Client: A histidine sits just past the end of a strand in my target, a universal stress protein from a Dehalococcoidia bacterium.

The target sequence is MYTSVLLTTDGSELARAALRHVPHVLAPGGTVTVVEVIDAPAQILAKTTSAGFEYGSGAILGVDLVEQMIAAQRSGAETELAAMRKELEALGVAKVETVILQGVPGDAIVDEAQKRKAEIVLMSTHGRSGFRRTVLGSVADHVLRHLDDIPVLLVHPRAK

My starting minibinder is MLKKRKFYYKGYEVIVYFDEDGEIVFIEIRKVSPEEAEDFSVEELYFIVENGEYKEYYLEDLN

Co-folded model of the target and the binder:
Amino acid sequence: MYTSVLLTTDGSELARAALRHVPHVLAPGGTVTVVEVIDAPAQILAKTTSAGFEYGSGAILGVDLVEQMIAAQRSGAETELAAMRKELEALGVAKVETVILQGVPGDAIVDEAQKRKAEIVLMSTHGRSGFRRTVLGSVADHVLRHLDDIPVLLVHPRAK
Amino acid sequence: MLKKRKFYYKGYEVIVYFDEDGEIVFIEIRKVSPEEAEDFSVEELYFIVENGEYKEYYLEDLN
């Protein structure tokens, strides 16, 4: 049983599979911190550079468009985290915190877990629809390699 | 109550949790030998667990 649980979400409905299992690992009076990682400008630019072929040779993302894309991601994350908080509270979790991080998902999760001194990190292993499990696993692979004394709990794709 | 099986893999302790139907619910992974820890992918681990190959490793029945 753990007193500080960090729960990660990628904003997908499948990431919610972990919520039902939180009571199995949370000590009475423990805290759940729900984390969603959104893009920083560098991630937006990297994605659009890869897709720039599709926009034609003259397309350049302006600062305002990048900020609008980030703002849309933040708004979506706020909605998702609010819904997950509600669900955790309905399961009897008294202390829920929500955090939006910006950057590369694996690095952001590792840094936040260490900063908060989380006792365990819960991750859904189910990835994006229509993709192999290996795509979801790259974030989990990174987290496993970089956390020395914090265990990772992977929720199995069929755990629903 | 979930049943548990434990094994060691590449410097990690791995605990697999099963429901009453024998289906996998969780895999809990903890680095226990940082100096012996080797890289592996989550996909690699799932393959071992799903195919029962973990039975060739050091096992304890925790339930």

How do they meet?

Consultant: That histidine, H156, touches the binder's I24, V25, Y46 and E50. The binder's third strand pairs with the target strand leading up to it, and a binder helix lies alongside. All structures and binding outcomes here come from modelling, with nothing measured. Each variant is compared with the reference, the best design so far.

Client: What do F40Y, V42I, E43L and Y46H do together?

Consultant: In the binder helix, V42 contacts target A140, D141 and L154, and Y46 rests against T125, H156 and P157. F40 grazes target D141, L144 and R145, while E43 brushes R132 and T134. The variant is predicted to bind far more weakly. The pose shifts: I42 and L43 meet target L136, H46 meets R133, and Y40 hydrogen-bonds to R145. The helix seems to lose its seat, though no single change can be blamed.

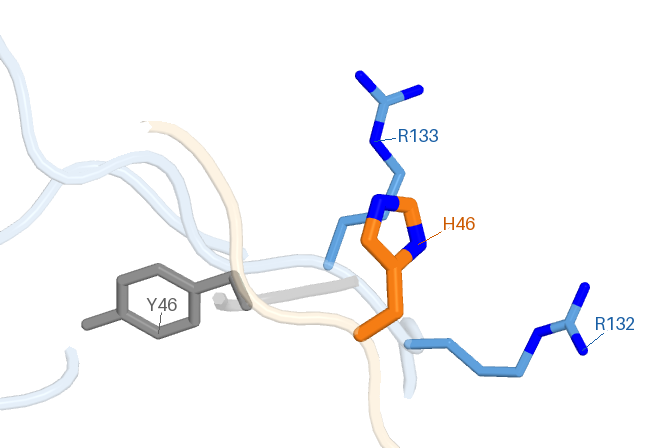
Y46H near target R132 and R133, with the old binder laid onto the new pose, the old side chain gray, the new one orange and target residues blue. Each close-up shows one of several predicted models, with close polar atoms joined by dashes; a bond that most other predictions lack is treated as absent in the text.

Client: What about E28A?

Consultant: Binder E28, on the pairing strand, hydrogen-bonds to target Y2 and leans against L153. Predicted binding is sharply reduced. Alanine only skims target V152 and L153, the pose moves, and binder V42 loses A140 and D141. Glutamate's reach and polar tip probably help hold the strand in position.

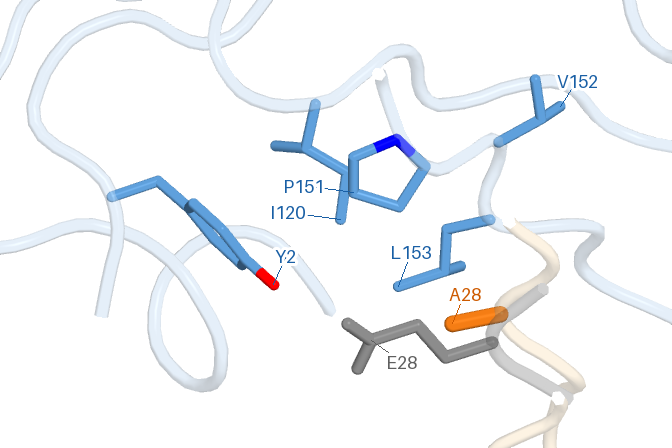
E28A beside target Y2, P151 and L153.

Client: And I24Q?

Consultant: I24, in the binder loop before that strand, lies against target H156. This change is expected to reduce affinity greatly, and no reliable pose emerges. A flexible, polar glutamine may cover the histidine ring less well.

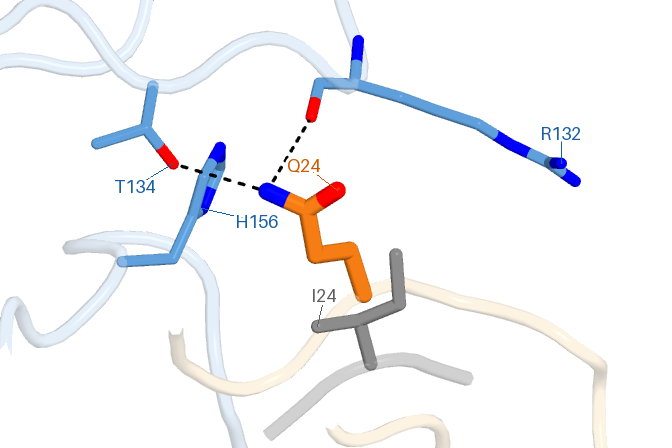
I24Q with target R132, T134 and H156.

Client: How does I29K fare?

Consultant: Binder I29 nestles against target L144 and L154 and pairs its backbone with V152. The variant is predicted to bind much worse. Its placement is uncertain, but putting a charge between two leucines is likely to be costly.

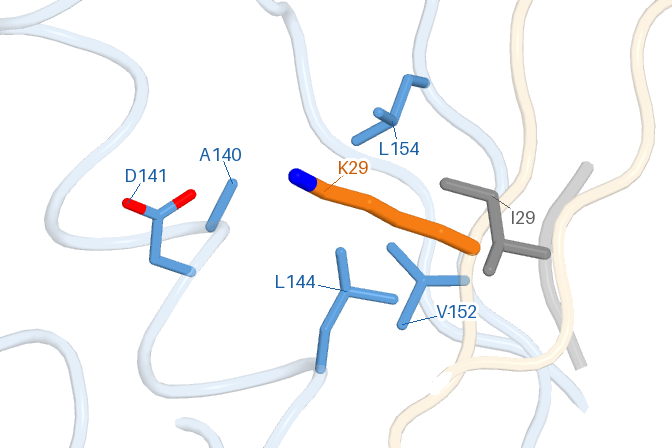
I29K laid onto the earlier pose, near target L144, V152 and L154.

Client: Suppose I combine E28P, A37V and V42I?

Consultant: Binder E28 engages target Y2 and L153, V42 sits by A140, D141 and L154, and A37 has no lasting partner. Predicted binding is greatly reduced, with no dependable pose. Proline lacks a backbone NH and suits strands poorly, making it a plausible but unproven cause.

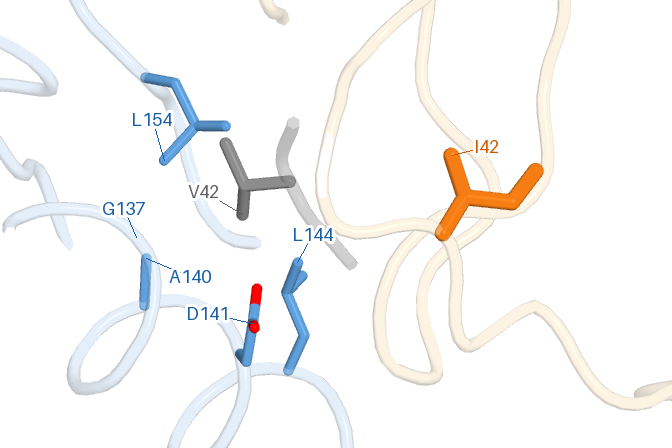
V42I laid onto the earlier pose, near target A140, D141 and L154.

Client: What happens with V25S?

Consultant: Binder V25 touches target H21 with its side chain and bonds to H156 through its backbone. The variant is predicted to bind more weakly. Serine keeps the backbone bond but loses H21, suggesting that valine's nonpolar bulk adds something beyond strand pairing.

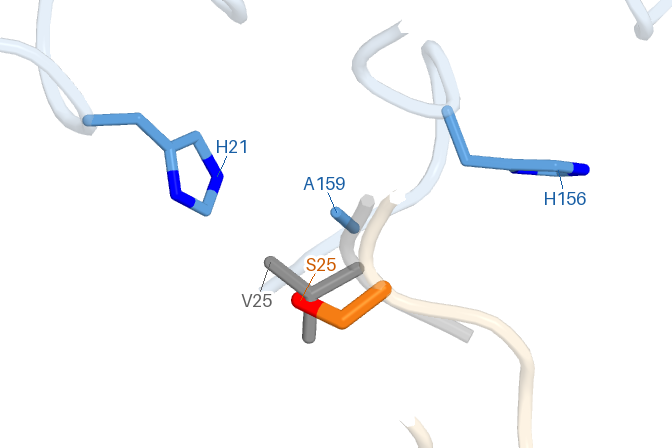
V25S among target H21, H156 and A159.

Client: And S41T?

Consultant: S41, just before the binder helix, makes only glancing contact with target D141. This change is expected to enhance affinity. Threonine settles against D141, and binder E50 gains packing with H156. The extra methyl group probably fills a little space and may steady the helix. This variant becomes the reference.

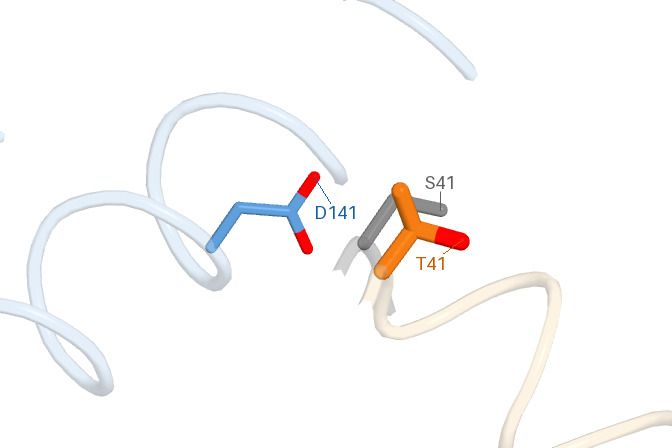
S41T next to target D141.

Client: What of F26T, I27F and I29Y?

Consultant: All lie on the pairing strand. F26 covers target H21, L153 and V155, I27 pairs with the L154 backbone, and I29 contacts L144, L154 and V152. The variant is predicted to bind far worse, and the model cannot place it convincingly. Removing one ring may leave a gap while adding two others crowds the interface, but these effects cannot be separated.

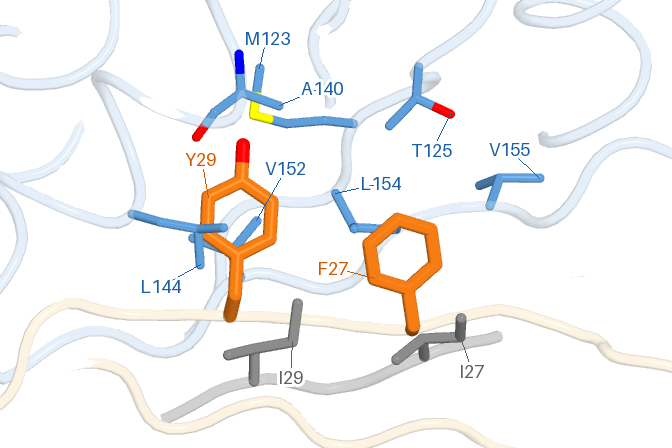
I29Y and I27F laid onto the earlier pose, near target L144, V152 and L154.

Client: How about F40L, Y46F and E50D?

Consultant: Binder F40 brushes target D141 and L144. Y46 hydrogen-bonds to T125 and the V155 backbone while touching H156 and P157, and E50 bonds to H156. Predicted binding is improved, making this the reference. F46 gives up those hydrogen bonds and fits against target T125, L154 and P157. D50 keeps H156 and adds a salt bridge to R158, while L40 remains marginal. Binder Y17 also gains target V25 and L153. Both the nonpolar ring and the charge pair could contribute.

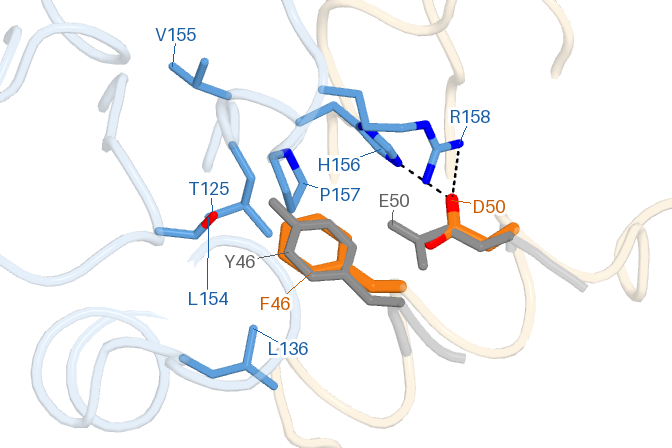
Y46F and E50D with target T125, L154, H156, P157 and R158.

Client: What does I29V do?

Consultant: Binder I29 now touches target L144 and V152. Predicted binding is essentially unchanged, so the reference stays. Valine retains L144 and the backbone bond to V152, so a smaller branched, nonpolar side chain apparently suffices.

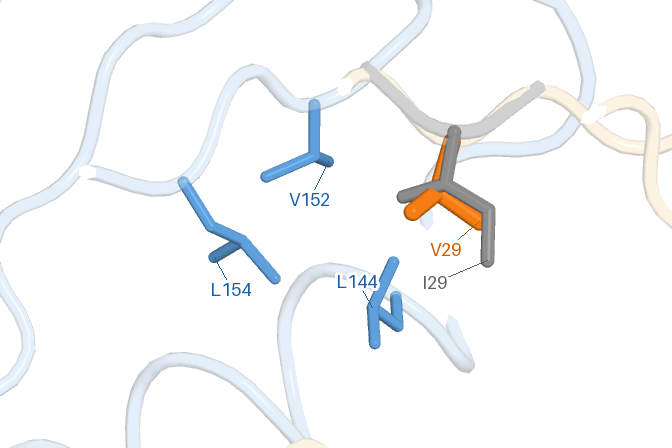
I29V beside target L144, V152 and L154.

Client: And I29V with A37L and E56N?

Consultant: Binder I29 has those same partners, while A37 and E56 lie in loops with no persistent target contact. The variant is predicted to bind about as well as the reference, which stands. V29 behaves as before, and neither new loop residue engages the target.

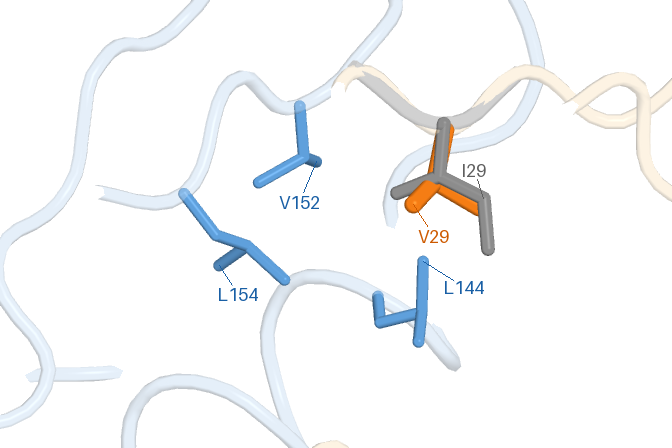
I29V in this combination, with target L144, V152 and L154.

Client: What if I29V comes with V16L, E36K and L45I?

Consultant: Besides I29's contacts with target L144 and V152, only L45, in the binder helix, comes close, grazing L154. The variant is predicted to bind more tightly and becomes the reference. I45 now presses against target L154, V29 keeps L144, and L16 and K36 make no steady contact. Since I29V alone is neutral, better packing by I45 is an attractive explanation, although indirect effects of the others remain possible.

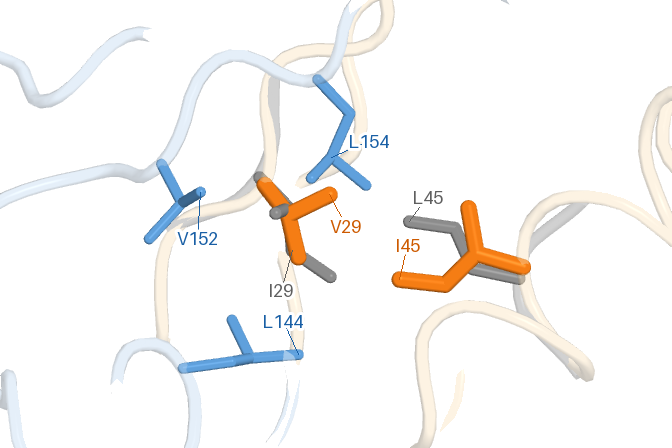
I29V and L45I near target L144, V152 and L154.

Client: How do I24H, R30K and F46W compare?

Consultant: Binder I24 touches target H156, R30 touches P151, and F46 lies against L154 and P157. Together the changes are expected to reduce affinity. Binder H24 keeps H156 and K30 adds D149, but W46 trades L154 for V155 and H156. Binder Y17 and V25 lose contacts too. The larger ring may displace the binder, though it is not tested alone.

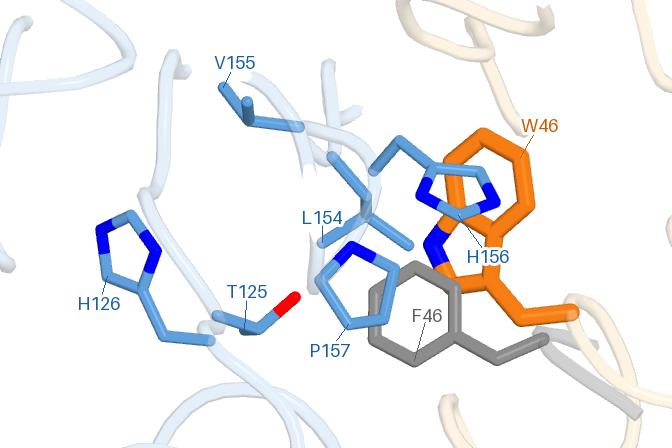
W46 replacing F46 near target L154, V155, H156 and P157.

Client: What about E28D, F46T and D50V?

Consultant: Binder E28 now spans target Y2, I120, P151 and L153. F46 covers L154 and P157, and D50 links H156 and R158. Predicted binding is drastically reduced, with no trustworthy pose. Shortening one acid, removing the ring and losing the other acid could each do harm.

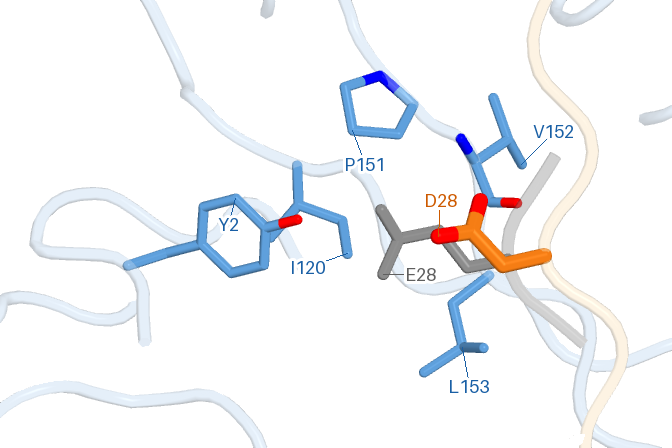
E28D among target Y2, I120, P151 and L153.

Client: And Y17R?

Consultant: Y17, on the binder's second strand, contacts the target's V25 and L153. The variant is predicted to bind worse. Arginine still reaches target V25 but loses L153, and binder Y12 loses L144. An aromatic ring probably suits this nonpolar patch better than a flexible, charged chain.

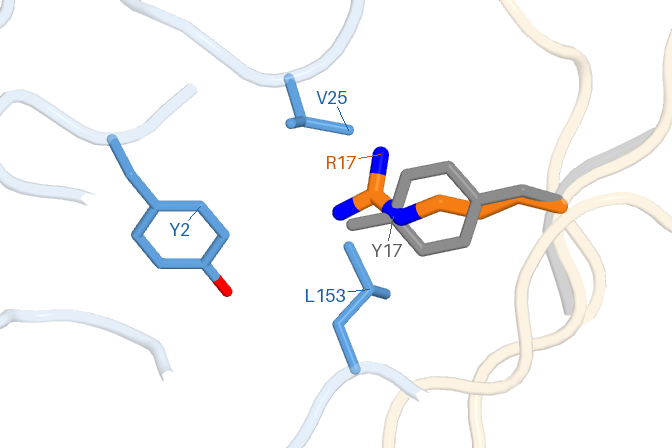
Y17R with target Y2, V25 and L153.

Client: What follows from I24V, E28A, K31H and L40V?

Consultant: Binder I24 touches target H156, E28 holds the patch around Y2, and L40 skims L144. K31 bonds to the R145 backbone and forms a salt bridge with D148. The variant is predicted to bind much more weakly. V24 keeps H156, and H31 and V40 both bond to R145, but the salt bridge and E28's contacts largely vanish. E28A is damaging alone, so it may explain much of this.

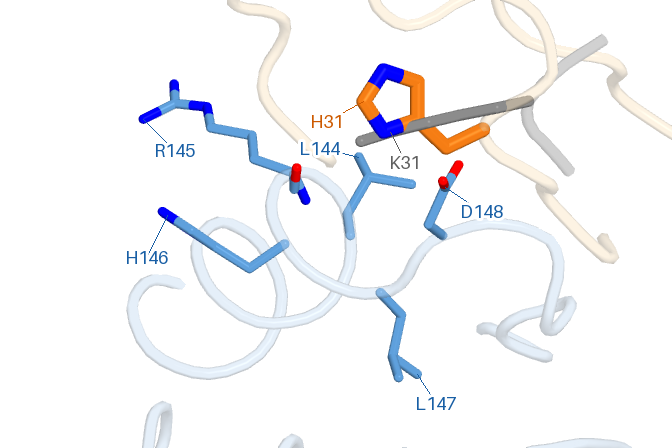
K31H near target R145, L147 and D148.

Client: How about V25F, R30Y, L40A and V42I?

Consultant: Binder V25 contacts target H21, H156 and A159, R30 meets P151, and L40 brushes L144. V42 sits among T125, A140, D141 and L154. These changes are expected to reduce affinity severely, and the pose is unresolved. Three enlarge side chains already touching the target, so crowding is plausible.

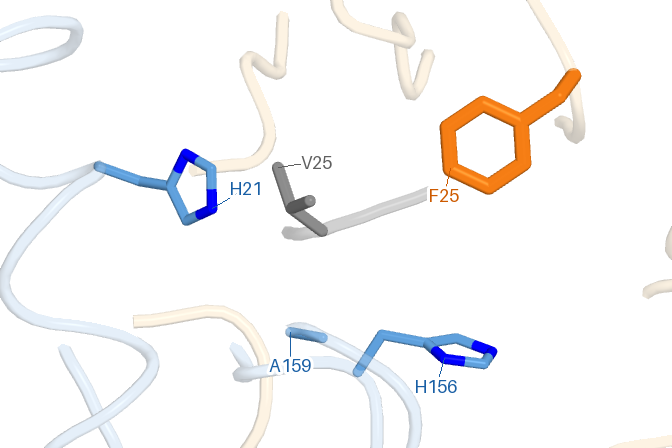
V25F laid onto the earlier pose, near target H21, H156 and A159.

Client: And L2D, D19G and E28K?

Consultant: Binder L2 touches target H24, D19 grazes H21, and E28 engages Y2, I120, P151 and L153. Predicted binding is strongly reduced. D2 and G19 lose touch with the target, and binder Y17 and V25 shed contacts. K28 keeps the Y2 hydrogen bond and most of the packing, so its contacts do not explain the drop well.

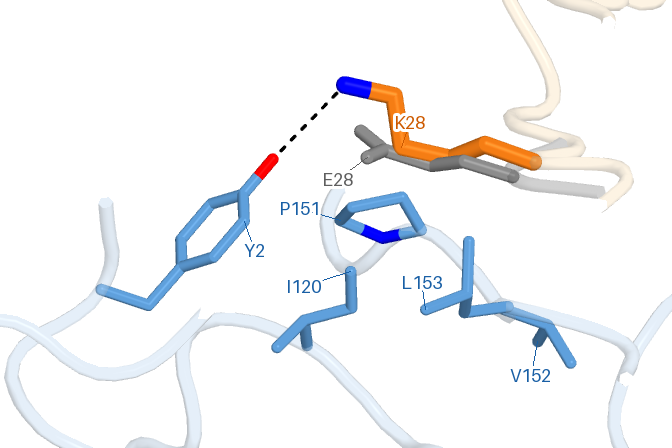
E28K beside target Y2, I120, P151 and L153.

Client: Which design comes out best overall?

Consultant: The one carrying V16L, I29V, E36K, F40L, S41T, L45I, Y46F and E50D. It is predicted to bind far better than the start, with a confidently modelled interface.

Its sequence is MLKKRKFYYKGYEVILYFDEDGEIVFIEVRKVSPEKAEDLTVEEIFFIVDNGEYKEYYLEDLN

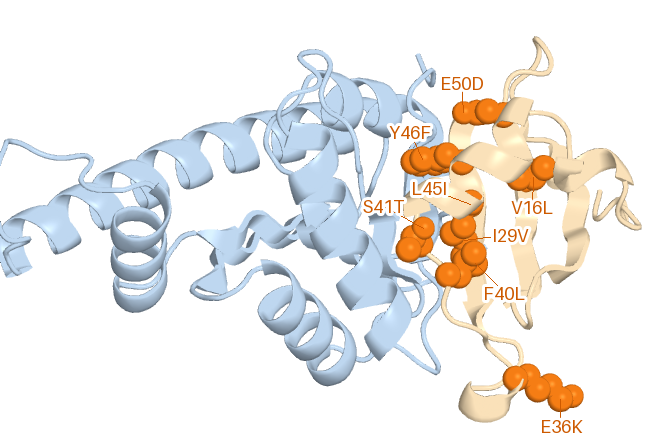
The final complex, with the target pale blue, the binder pale orange and the changed side chains as orange spheres.

Client: What does this target want from a binder?

Consultant: The predictions favor a strand whose positions 25, 27 and 29 pair with the backbone of target H156, L154 and V152. Around it, they favor nonpolar side chains: binder I24 against H156, V25 against H21, F26 and Y17 over L153, and valine or isoleucine at 29 against L144. Glutamate at 28 suits target Y2.

In and beside the binder helix, they favor T41 against target D141, V42, I45 and F46 around L154, and D50 between H156 and R158. Of these, only T41 has support from a single change.

They argue against glutamine at 24, serine at 25, arginine at 17, lysine at 29 and alanine at 28. Other replacements of E28, isoleucine at 42 and new aromatic rings on the pairing strand also deserve caution, though that evidence comes only from combined changes.